Target, a MoaD/ThiS family protein from the TACK group: MAESRVEVEFTGPFREVCKCRSFSLNVVEISLLDLVNELGNRFGEAFGRRLGLDNGRYDGEAATVIVNGIVVEGSKLKEKVVKSGDRVVFAPSLAGGG

Starting nanobody, numbered sequentially along the chain: QVQLQESGGGLEQPGGSLRLSCATSGVILSRYATGWYRQAPGKQRELVATFLRGGYELYADFVEGRFTISRDNAKNTVYLQMNGLRPEDTAVYYCHAFRYDRRTGETTEYWGQGTQVTVSS

Co-folded model of the target and the binder:
């Protein structure tokens, strides 16, 4: 039970939106899209806006979502499965785009 | 009017246990991200543990496996089992129910009045 955990870390503006540095989620596996949707439902419009979330995709110019140190493309949320023991990081965009 | 009713707070010794309850008759809590925040004097209110709308359990790092959130949907009640209590767990604990409707942009949020948990040094 306690062994079935995904760790979620918030950096930059995501810490302010979520009021925490990190959480654990008790789950064996979850798609990254489902995780993002659950967090949006919990933290509201500010979370989704920070990601540039639209139609199941996130905006890589607004944010970066990282699973076990590997960036997940904004169009790949549904296809990426996050498993127990994985670490998901929500961060500001990598480039100084704008 | 919706009233979230917390109970189960009190004074405990380090290493002790408490079980907090949150109930209401005004809304169906399982349709909300329902859980617990806490606020110690001079600190910001912080999330402790919550059910997400899809039923997943989310725990703050400082919980370190000591607290377990649970619910009884038939009783429309959410619980926080707090084990291994430490003096730094001393705070007012608030029940919180939150729902964001992506279709309409509407936010619905309810807070309880809080219940004091005090862990002696």
């Amino acid at each position: 039970m306690a062994e079935s955990r995904v760790e979620v870390e918030f950096t930059g503006p995501f810490r302010e939106v979520c009021k925490c540095r990190s959480f654990s989620l008790n789950v064996v596996e979850i798609s990254l899209l489902d995780l993002v949707n659950e967090l949006g439902n919990r933290f509201g419009e500010a979370f989704g806006r920070r990601l540039g979330l639209d139609n199941g995709r996130y905006d890589g110019e607004a944010a970066t979502v990282i699973v076990n140190g590997i960036v997940v493309e904004g169009s790949k949320l549904k296809e990426k499965v996050v498993k127990s023991g994985d670490r998901v990081v929500f961060a500001p965009s990598l480039a100084g785009g704008g | 009017q919706v009233q979230l009713q917390e109970s189960g707070g009190g004074l405990e010794q380090p290493g002790g246990s408490l079980r907090l309850s949150c109930a209401t008759s005004g809304v169906i809590l399982s349709r909300y991200a329902t859980g617990w925040y806490r606020q110690a004097p001079g600190k910001q209110r912080e999330l402790v543990a919550t059910f997400l709308r899809g039923g997943y359990e989310l725990y703050a790092d400082f919980v370190e496996g000591r607290f377990t959130i649970s619910r009884d949907n038939a009783k429309n009640t959410v619980y926080l089992q707090m084990n291994g209590l430490r003096p730094e767990d001393t705070a007012v604990y608030y029940c919180h129910a939150f729902r964001y409707d992506r279709r309409t942009g509407e936010t619905t949020e309810y807070w309880g009045q809080g219940t004091q948990v005090t862990v002696s040094s």

All structures and binding outcomes here are computed predictions, with no experiments behind them.

## Trial 1: G54R/Y56K

The CDR2 substitutions G54R/Y56K were predicted to be strongly deleterious. In the starting nanobody, the G54 backbone hydrogen-bonded to target E38, and the Y56 ring lay against target L25, V27, I30 and E38. The variant could not be placed reliably on the target. A charged lysine may suit that largely nonpolar patch poorly, or arginine may crowd position 54, but the effects were not separated.

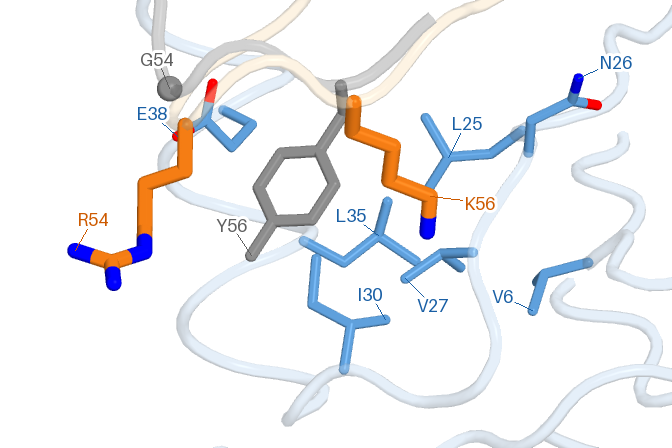
G54R/Y56K laid onto the earlier pose near target L25, V27, I30 and E38, with old side chains gray, new ones orange and target residues blue. The close-ups each come from a single predicted structure, whose polar contacts are dashed; the discussion ignores those that don't recur across predictions.

## Trial 2: T50I

With T50I in CDR2, predicted binding was much weaker. T50 had rested against R42 on the target helix, and the isoleucine variant had no dependable pose. Replacing the hydroxyl with a larger, nonpolar group may be unfavorable beside that charged side chain.

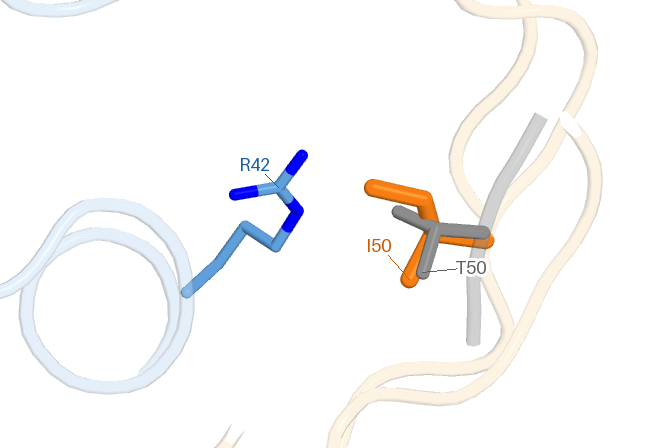
T50I beside target R42.

## Trial 3: Y59F/R102V

Y59F/R102V, in CDR2 and CDR3, scored below the parent sequence. Y59 had formed a backbone-to-backbone hydrogen bond with target S24, while R102 only grazed target N37, G40 and N41. The variant's placement was uncertain. Phenylalanine can make the same backbone bond, so the contacts do not readily explain the loss.

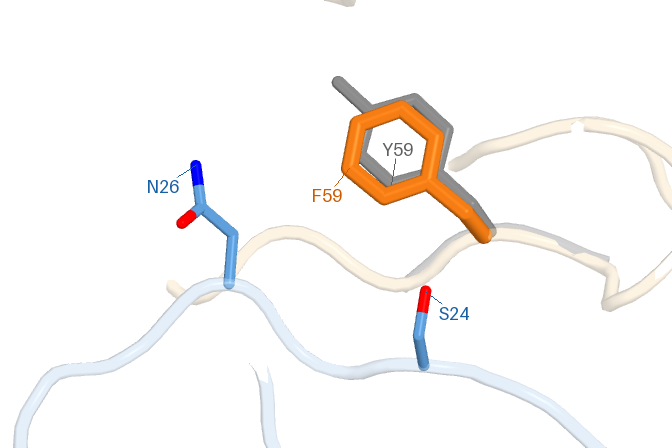
Y59F near target S24 and N26.

## Trial 4: L52D

L52D in CDR2 was expected to reduce affinity sharply. The leucine had packed against E38 and R42 of the target helix, and no convincing complex emerged with aspartate. The shorter, charged side chain probably gave up nonpolar packing and may also have been repelled by target E38.

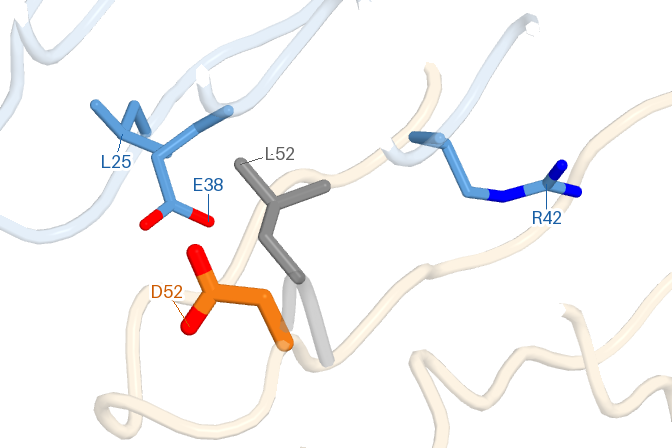
L52D laid onto the earlier pose, with target L25, E38 and R42.

## Trial 5: A33V

The CDR1 substitution A33V scored far below the parent sequence. The alanine methyl group had touched target R42, whereas the valine variant had no reliable binding mode. Valine branches right next to the backbone, a shape that may fit this position poorly.

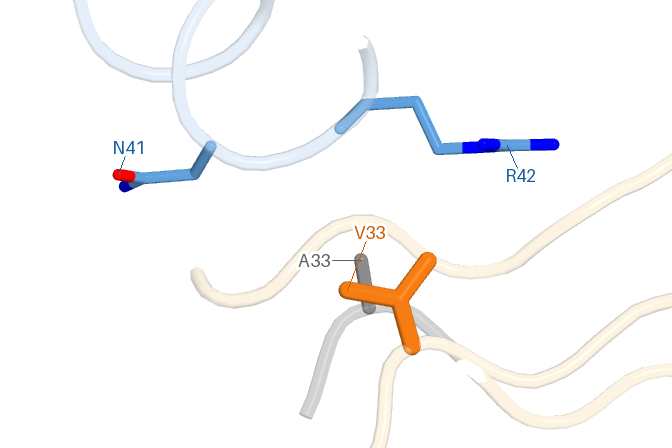
A33V beside target N41 and R42.

## Trial 6: Y56I

Y56I in CDR2 was predicted to be beneficial, and the variant became the parent sequence. Isoleucine kept the tyrosine's contacts with target L25 and V27 but no longer reached I30 or E38. Nearby, binder L58 gained packing against target F43. An aliphatic side chain is a natural partner for leucine and valine, although the gain may also have come from the adjustment around binder L58.

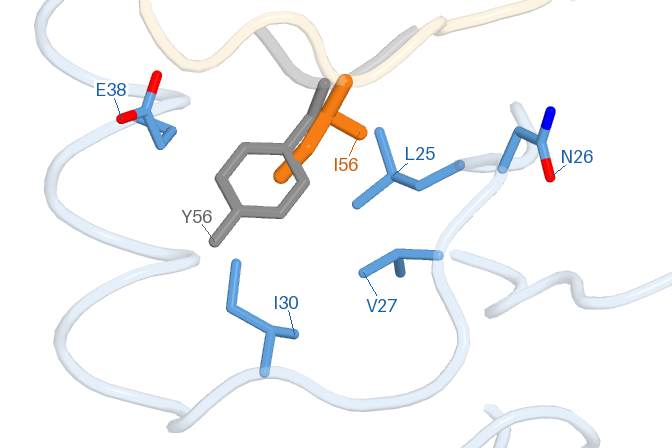
Y56I among target L25, V27, I30 and E38.

## Trial 7: L52F/R53G

Predicted binding was much weaker with the CDR2 pair L52F/R53G. In the parent sequence, L52 sat against target E38 and R42, while R53 touched target N41 and hydrogen-bonded through its backbone to target E38. The variant gave no trustworthy pose. A rigid ring might not fit against the helix, and glycine might loosen the loop, but neither substitution was tried alone.

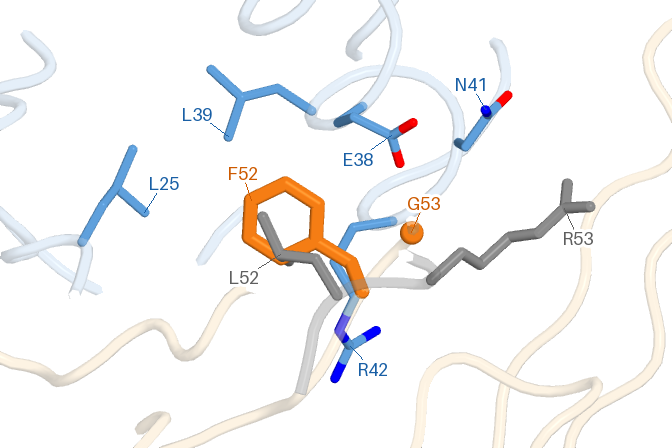
L52F/R53G near target E38, N41 and R42.

## Trial 8: R53K

R53K in CDR2 was predicted to be neutral and was not kept. Lysine preserved the backbone hydrogen bond to target E38 but lost the packing against target N41, while binder F98 gained contact with target F43. This suggests that the arginine side chain itself contributed little.

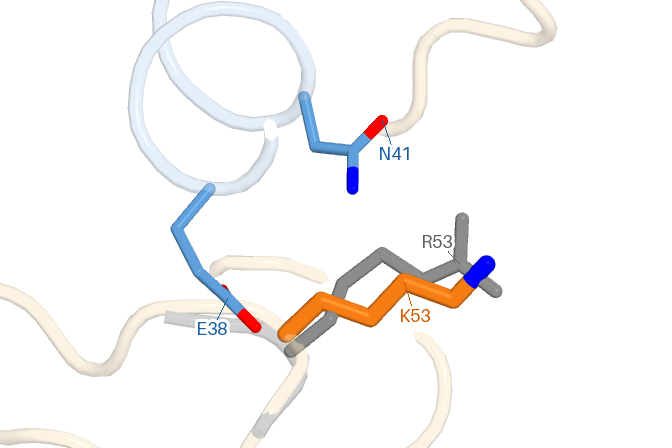
R53K beside target E38 and N41.

## Trial 9: A33M/Y100R

A33M/Y100R, in CDR1 and CDR3, was expected to enhance affinity, and both substitutions were carried forward. Methionine retained alanine's contact with target R42 and also reached N41. Y100 had lain against target G44 and E45, whereas R100 hydrogen-bonded to the backbone of target N41.

Elsewhere, binder L47 gained contact with target F23, and binder Y59 with target R5. Binder L47 and L58 lost their packing against target F43, and binder T50 lost a hydrogen bond to target R42. Either substitution could account for the net gain. The contrast with A33V suggests that position 33 accepts a long, flexible side chain more readily than one branched near the backbone.

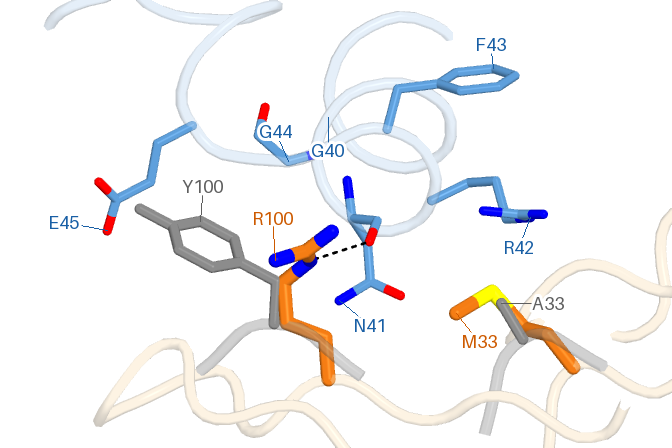
A33M/Y100R with target N41, R42, G44 and E45.

## Trial 10: Y59W

The CDR2 substitution Y59W was predicted to be deleterious. Tryptophan maintained the backbone pairing with target S24 but leaned on target N26, where tyrosine had touched target R5. Binder R53 also exchanged its backbone hydrogen bond to target E38 for simple packing. The larger ring may have shifted CDR2 enough to disturb its hold on the helix.

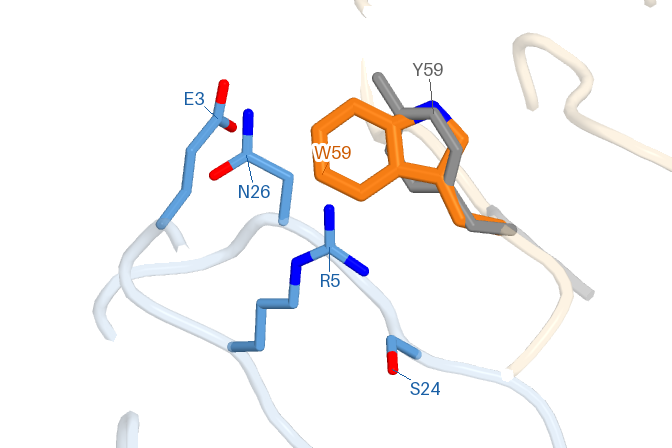
Y59W near target R5, S24 and N26.

## Trial 11: G54S

G54S in CDR2 scored above the parent sequence and was adopted. By this stage, G54 made only glancing contact with target E38, whereas serine formed a hydrogen bond to it. A small hydrogen-bond donor suits a neighboring glutamate, and this added bond is the likeliest source of the gain.

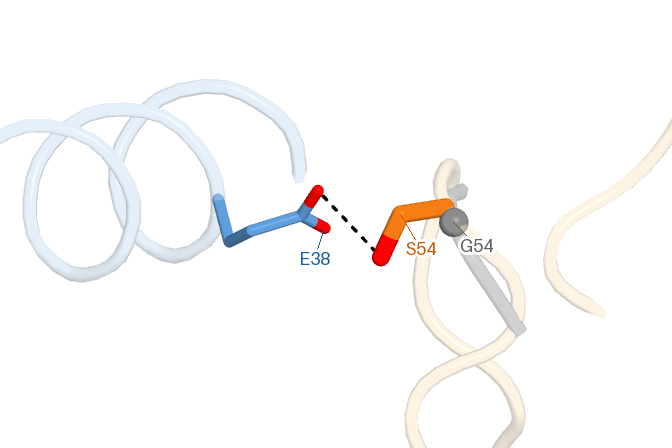
G54S beside target E38.

## Trial 12: L29S

L29S in CDR1 left predicted binding essentially unchanged, and the parent sequence was retained. Neither leucine nor serine made persistent contact with the target, which probably explains why the change in polarity mattered so little.

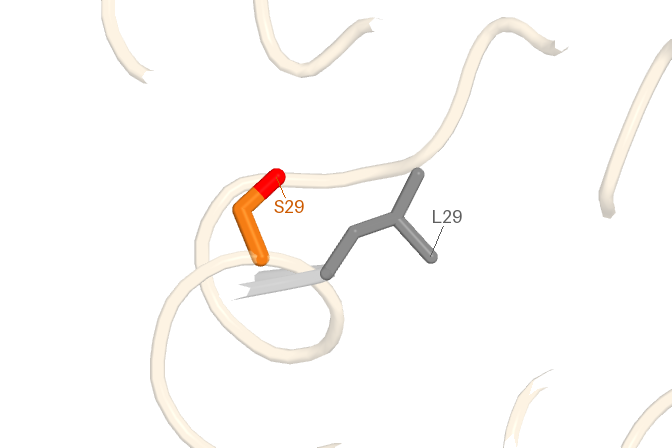
L29S, with no target residue close enough to be drawn.

## Trial 13: T50S/E57F

Together, the CDR2 substitutions T50S/E57F were expected to reduce affinity greatly. Serine, like threonine in the parent sequence, only brushed target R42. F57 kept the backbone pairing and packing with target N26 but lost the additional hydrogen bond that glutamate had made to it. A phenyl ring cannot replace that polar interaction, which may explain the drop, though a contribution from T50S cannot be excluded.

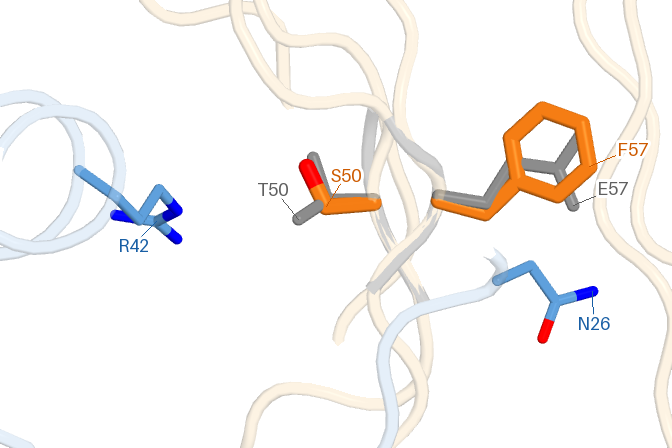
T50S/E57F with target R42 and N26.

## Trial 14: T50D/L58F

T50D/L58F in CDR2 scored far below the parent sequence. D50 turned a marginal contact with target R42 into a salt bridge, and F58 added target L39 and F43 to the leucine's contacts with F23 and L25. However, binder R53 lost its backbone hydrogen bond to target E38, and binder F98 came away from target R42. The new interactions may have formed at the expense of the surrounding fit, and either substitution could be responsible.

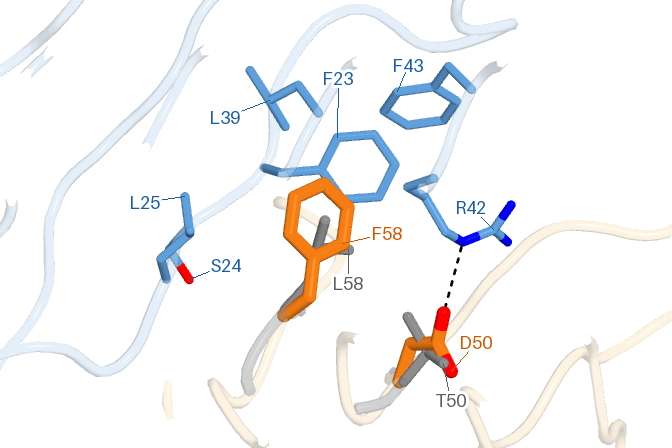
T50D/L58F among target F23, L25, L39, R42 and F43.

## Trial 15: T108Y

T108Y in CDR3 was predicted to be neutral and was not carried forward. Threonine had no lasting contact with the target, and the larger tyrosine established none, consistent with a position outside the interface.

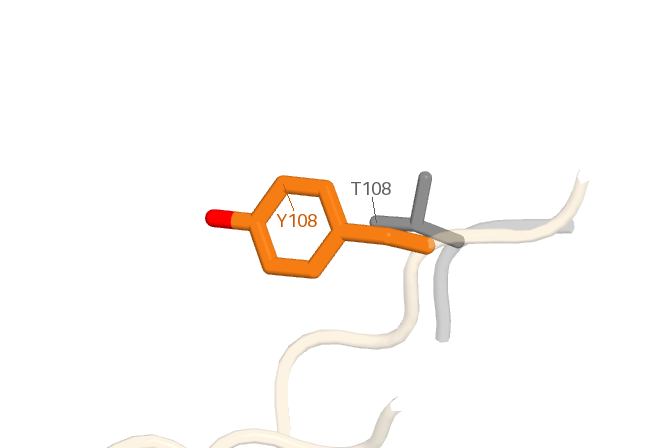
T108Y, with no target residue near enough to show.

## Trial 16: R53V/F98Y

R53V/F98Y, in CDR2 and CDR3, scored about level with the parent sequence, which stayed in place. Valine kept both the backbone hydrogen bond to target E38 and the packing against N41, and tyrosine lay against target R42 as phenylalanine had. Binder R100 traded its hydrogen bond to the target N41 backbone for a salt bridge with target E45. As with R53K, position 53 appeared to act mainly through its backbone.

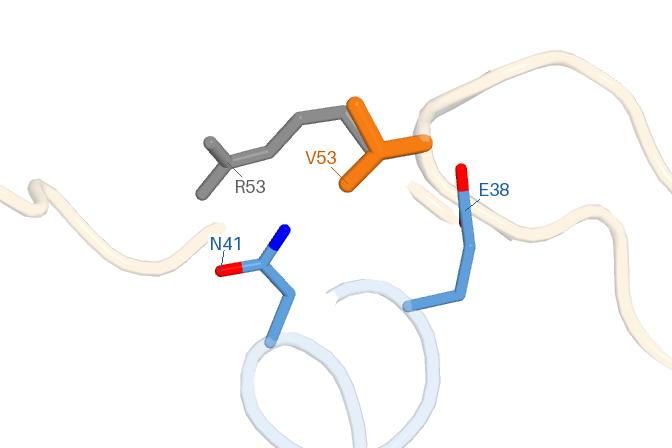
R53V beside target E38 and N41.

## Trial 17: E57N/F98R

E57N/F98R, in CDR2 and CDR3, was predicted to be highly deleterious. N57 still paired with and packed against target N26, although the glutamate's additional hydrogen bond gave way to one involving backbone. R98 stayed against target R42. Binder T50 gained packing and a hydrogen bond with that arginine, but binder framework residue Y37 lost its own bond to it, and binder R100 lost its bond to the target N41 backbone.

Replacing an aromatic ring with a positive charge beside target R42 plausibly unsettled this region. The change at binder position 57 may also have contributed.

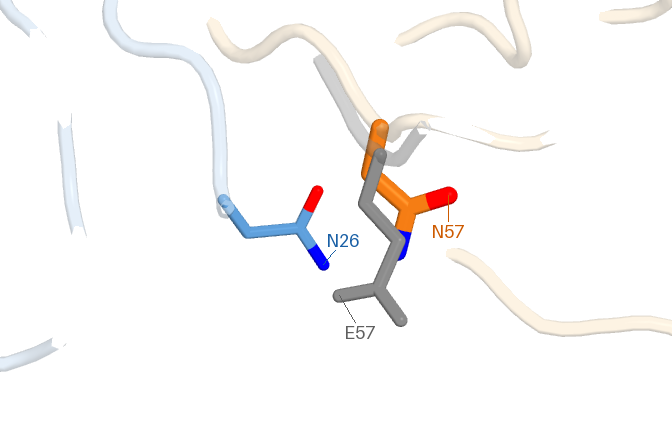
E57N beside target N26.

## Trial 18: I56Y

The CDR2 reversion I56Y had little effect on predicted binding, so isoleucine was retained. Tyrosine kept the contacts with target L25 and V27 and regained those with I30 and E38, without evident benefit. The advantage of isoleucine in trial 6 therefore seems to have depended on the surrounding sequence, which had since acquired A33M, G54S and Y100R.

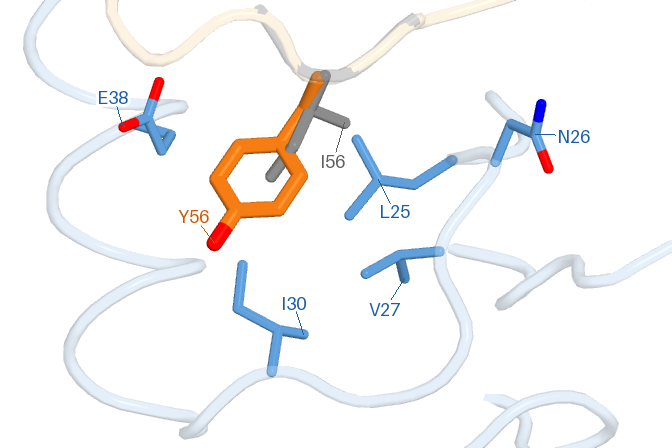
I56Y among target L25, V27, I30 and E38.

## Trial 19: F98Y

On its own, F98Y in CDR3 was predicted to be neutral and was not adopted. Either ring packed against target R42, although with tyrosine, binder R100 lost its hydrogen bond to the target N41 backbone. Together with trial 16, this suggests that the added hydroxyl was tolerated and that this particular bond was dispensable.

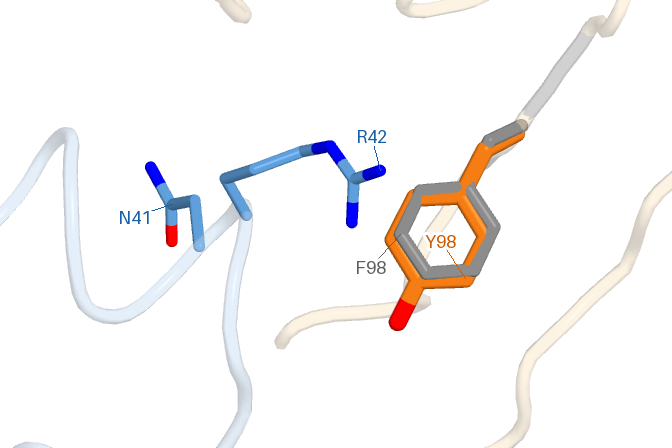
F98Y beside target N41 and R42.

## Final design

The best design was the one reached in trial 11, carrying A33M/G54S/Y56I/Y100R. It scored far above the starting nanobody, and its interface was predicted with confidence.

Final sequence: QVQLQESGGGLEQPGGSLRLSCATSGVILSRYMTGWYRQAPGKQRELVATFLRSGIELYADFVEGRFTISRDNAKNTVYLQMNGLRPEDTAVYYCHAFRRDRRTGETTEYWGQGTQVTVSS

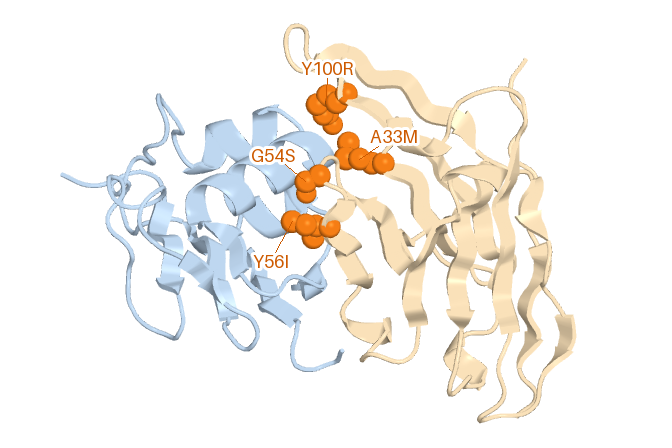
The whole final complex, with the target pale blue, the binder pale orange and the side chains that differ from the start as orange spheres.

## What the predictions favor

The predictions favor a binder whose CDR2 pairs with the target strand at S22 to N26 while also holding the helix around E38 to R42. Along the strand, the backbones of binder E57 and Y59 bond to target N26 and S24, and framework D61 bonds to target S22. Binder L58 and I56 cover the nonpolar target residues F23, L25 and V27, with tyrosine about as good at position 56 in the final sequence. Glutamate is the best-supported choice at binder position 57, although its replacements were only tried in pairs.

On the helix, target E38 favors a small hydrogen-bond donor, serine, at binder position 54. It also takes a backbone bond from position 53, where the side chain can be arginine, lysine or valine. Target R42 is best surrounded by binder M33, Y37, L52 and an aromatic ring at 98, with threonine left at 50. Binder R100 reaches target N41 and G44, but its predicted benefit was seen only together with M33.

The single substitutions to avoid are A33V, T50I, L52D and Y59W, which probably bring the wrong shape or polarity to the interface. With less certainty, the paired trials argue against positive charges at binder positions 54, 56 and 98, and against phenylalanine at 52, 57 and 58. Changes away from the interface, at 29 and 108, made little difference. Added contacts, even a salt bridge, did not ensure stronger predicted binding, so each is best weighed against the interactions it displaces.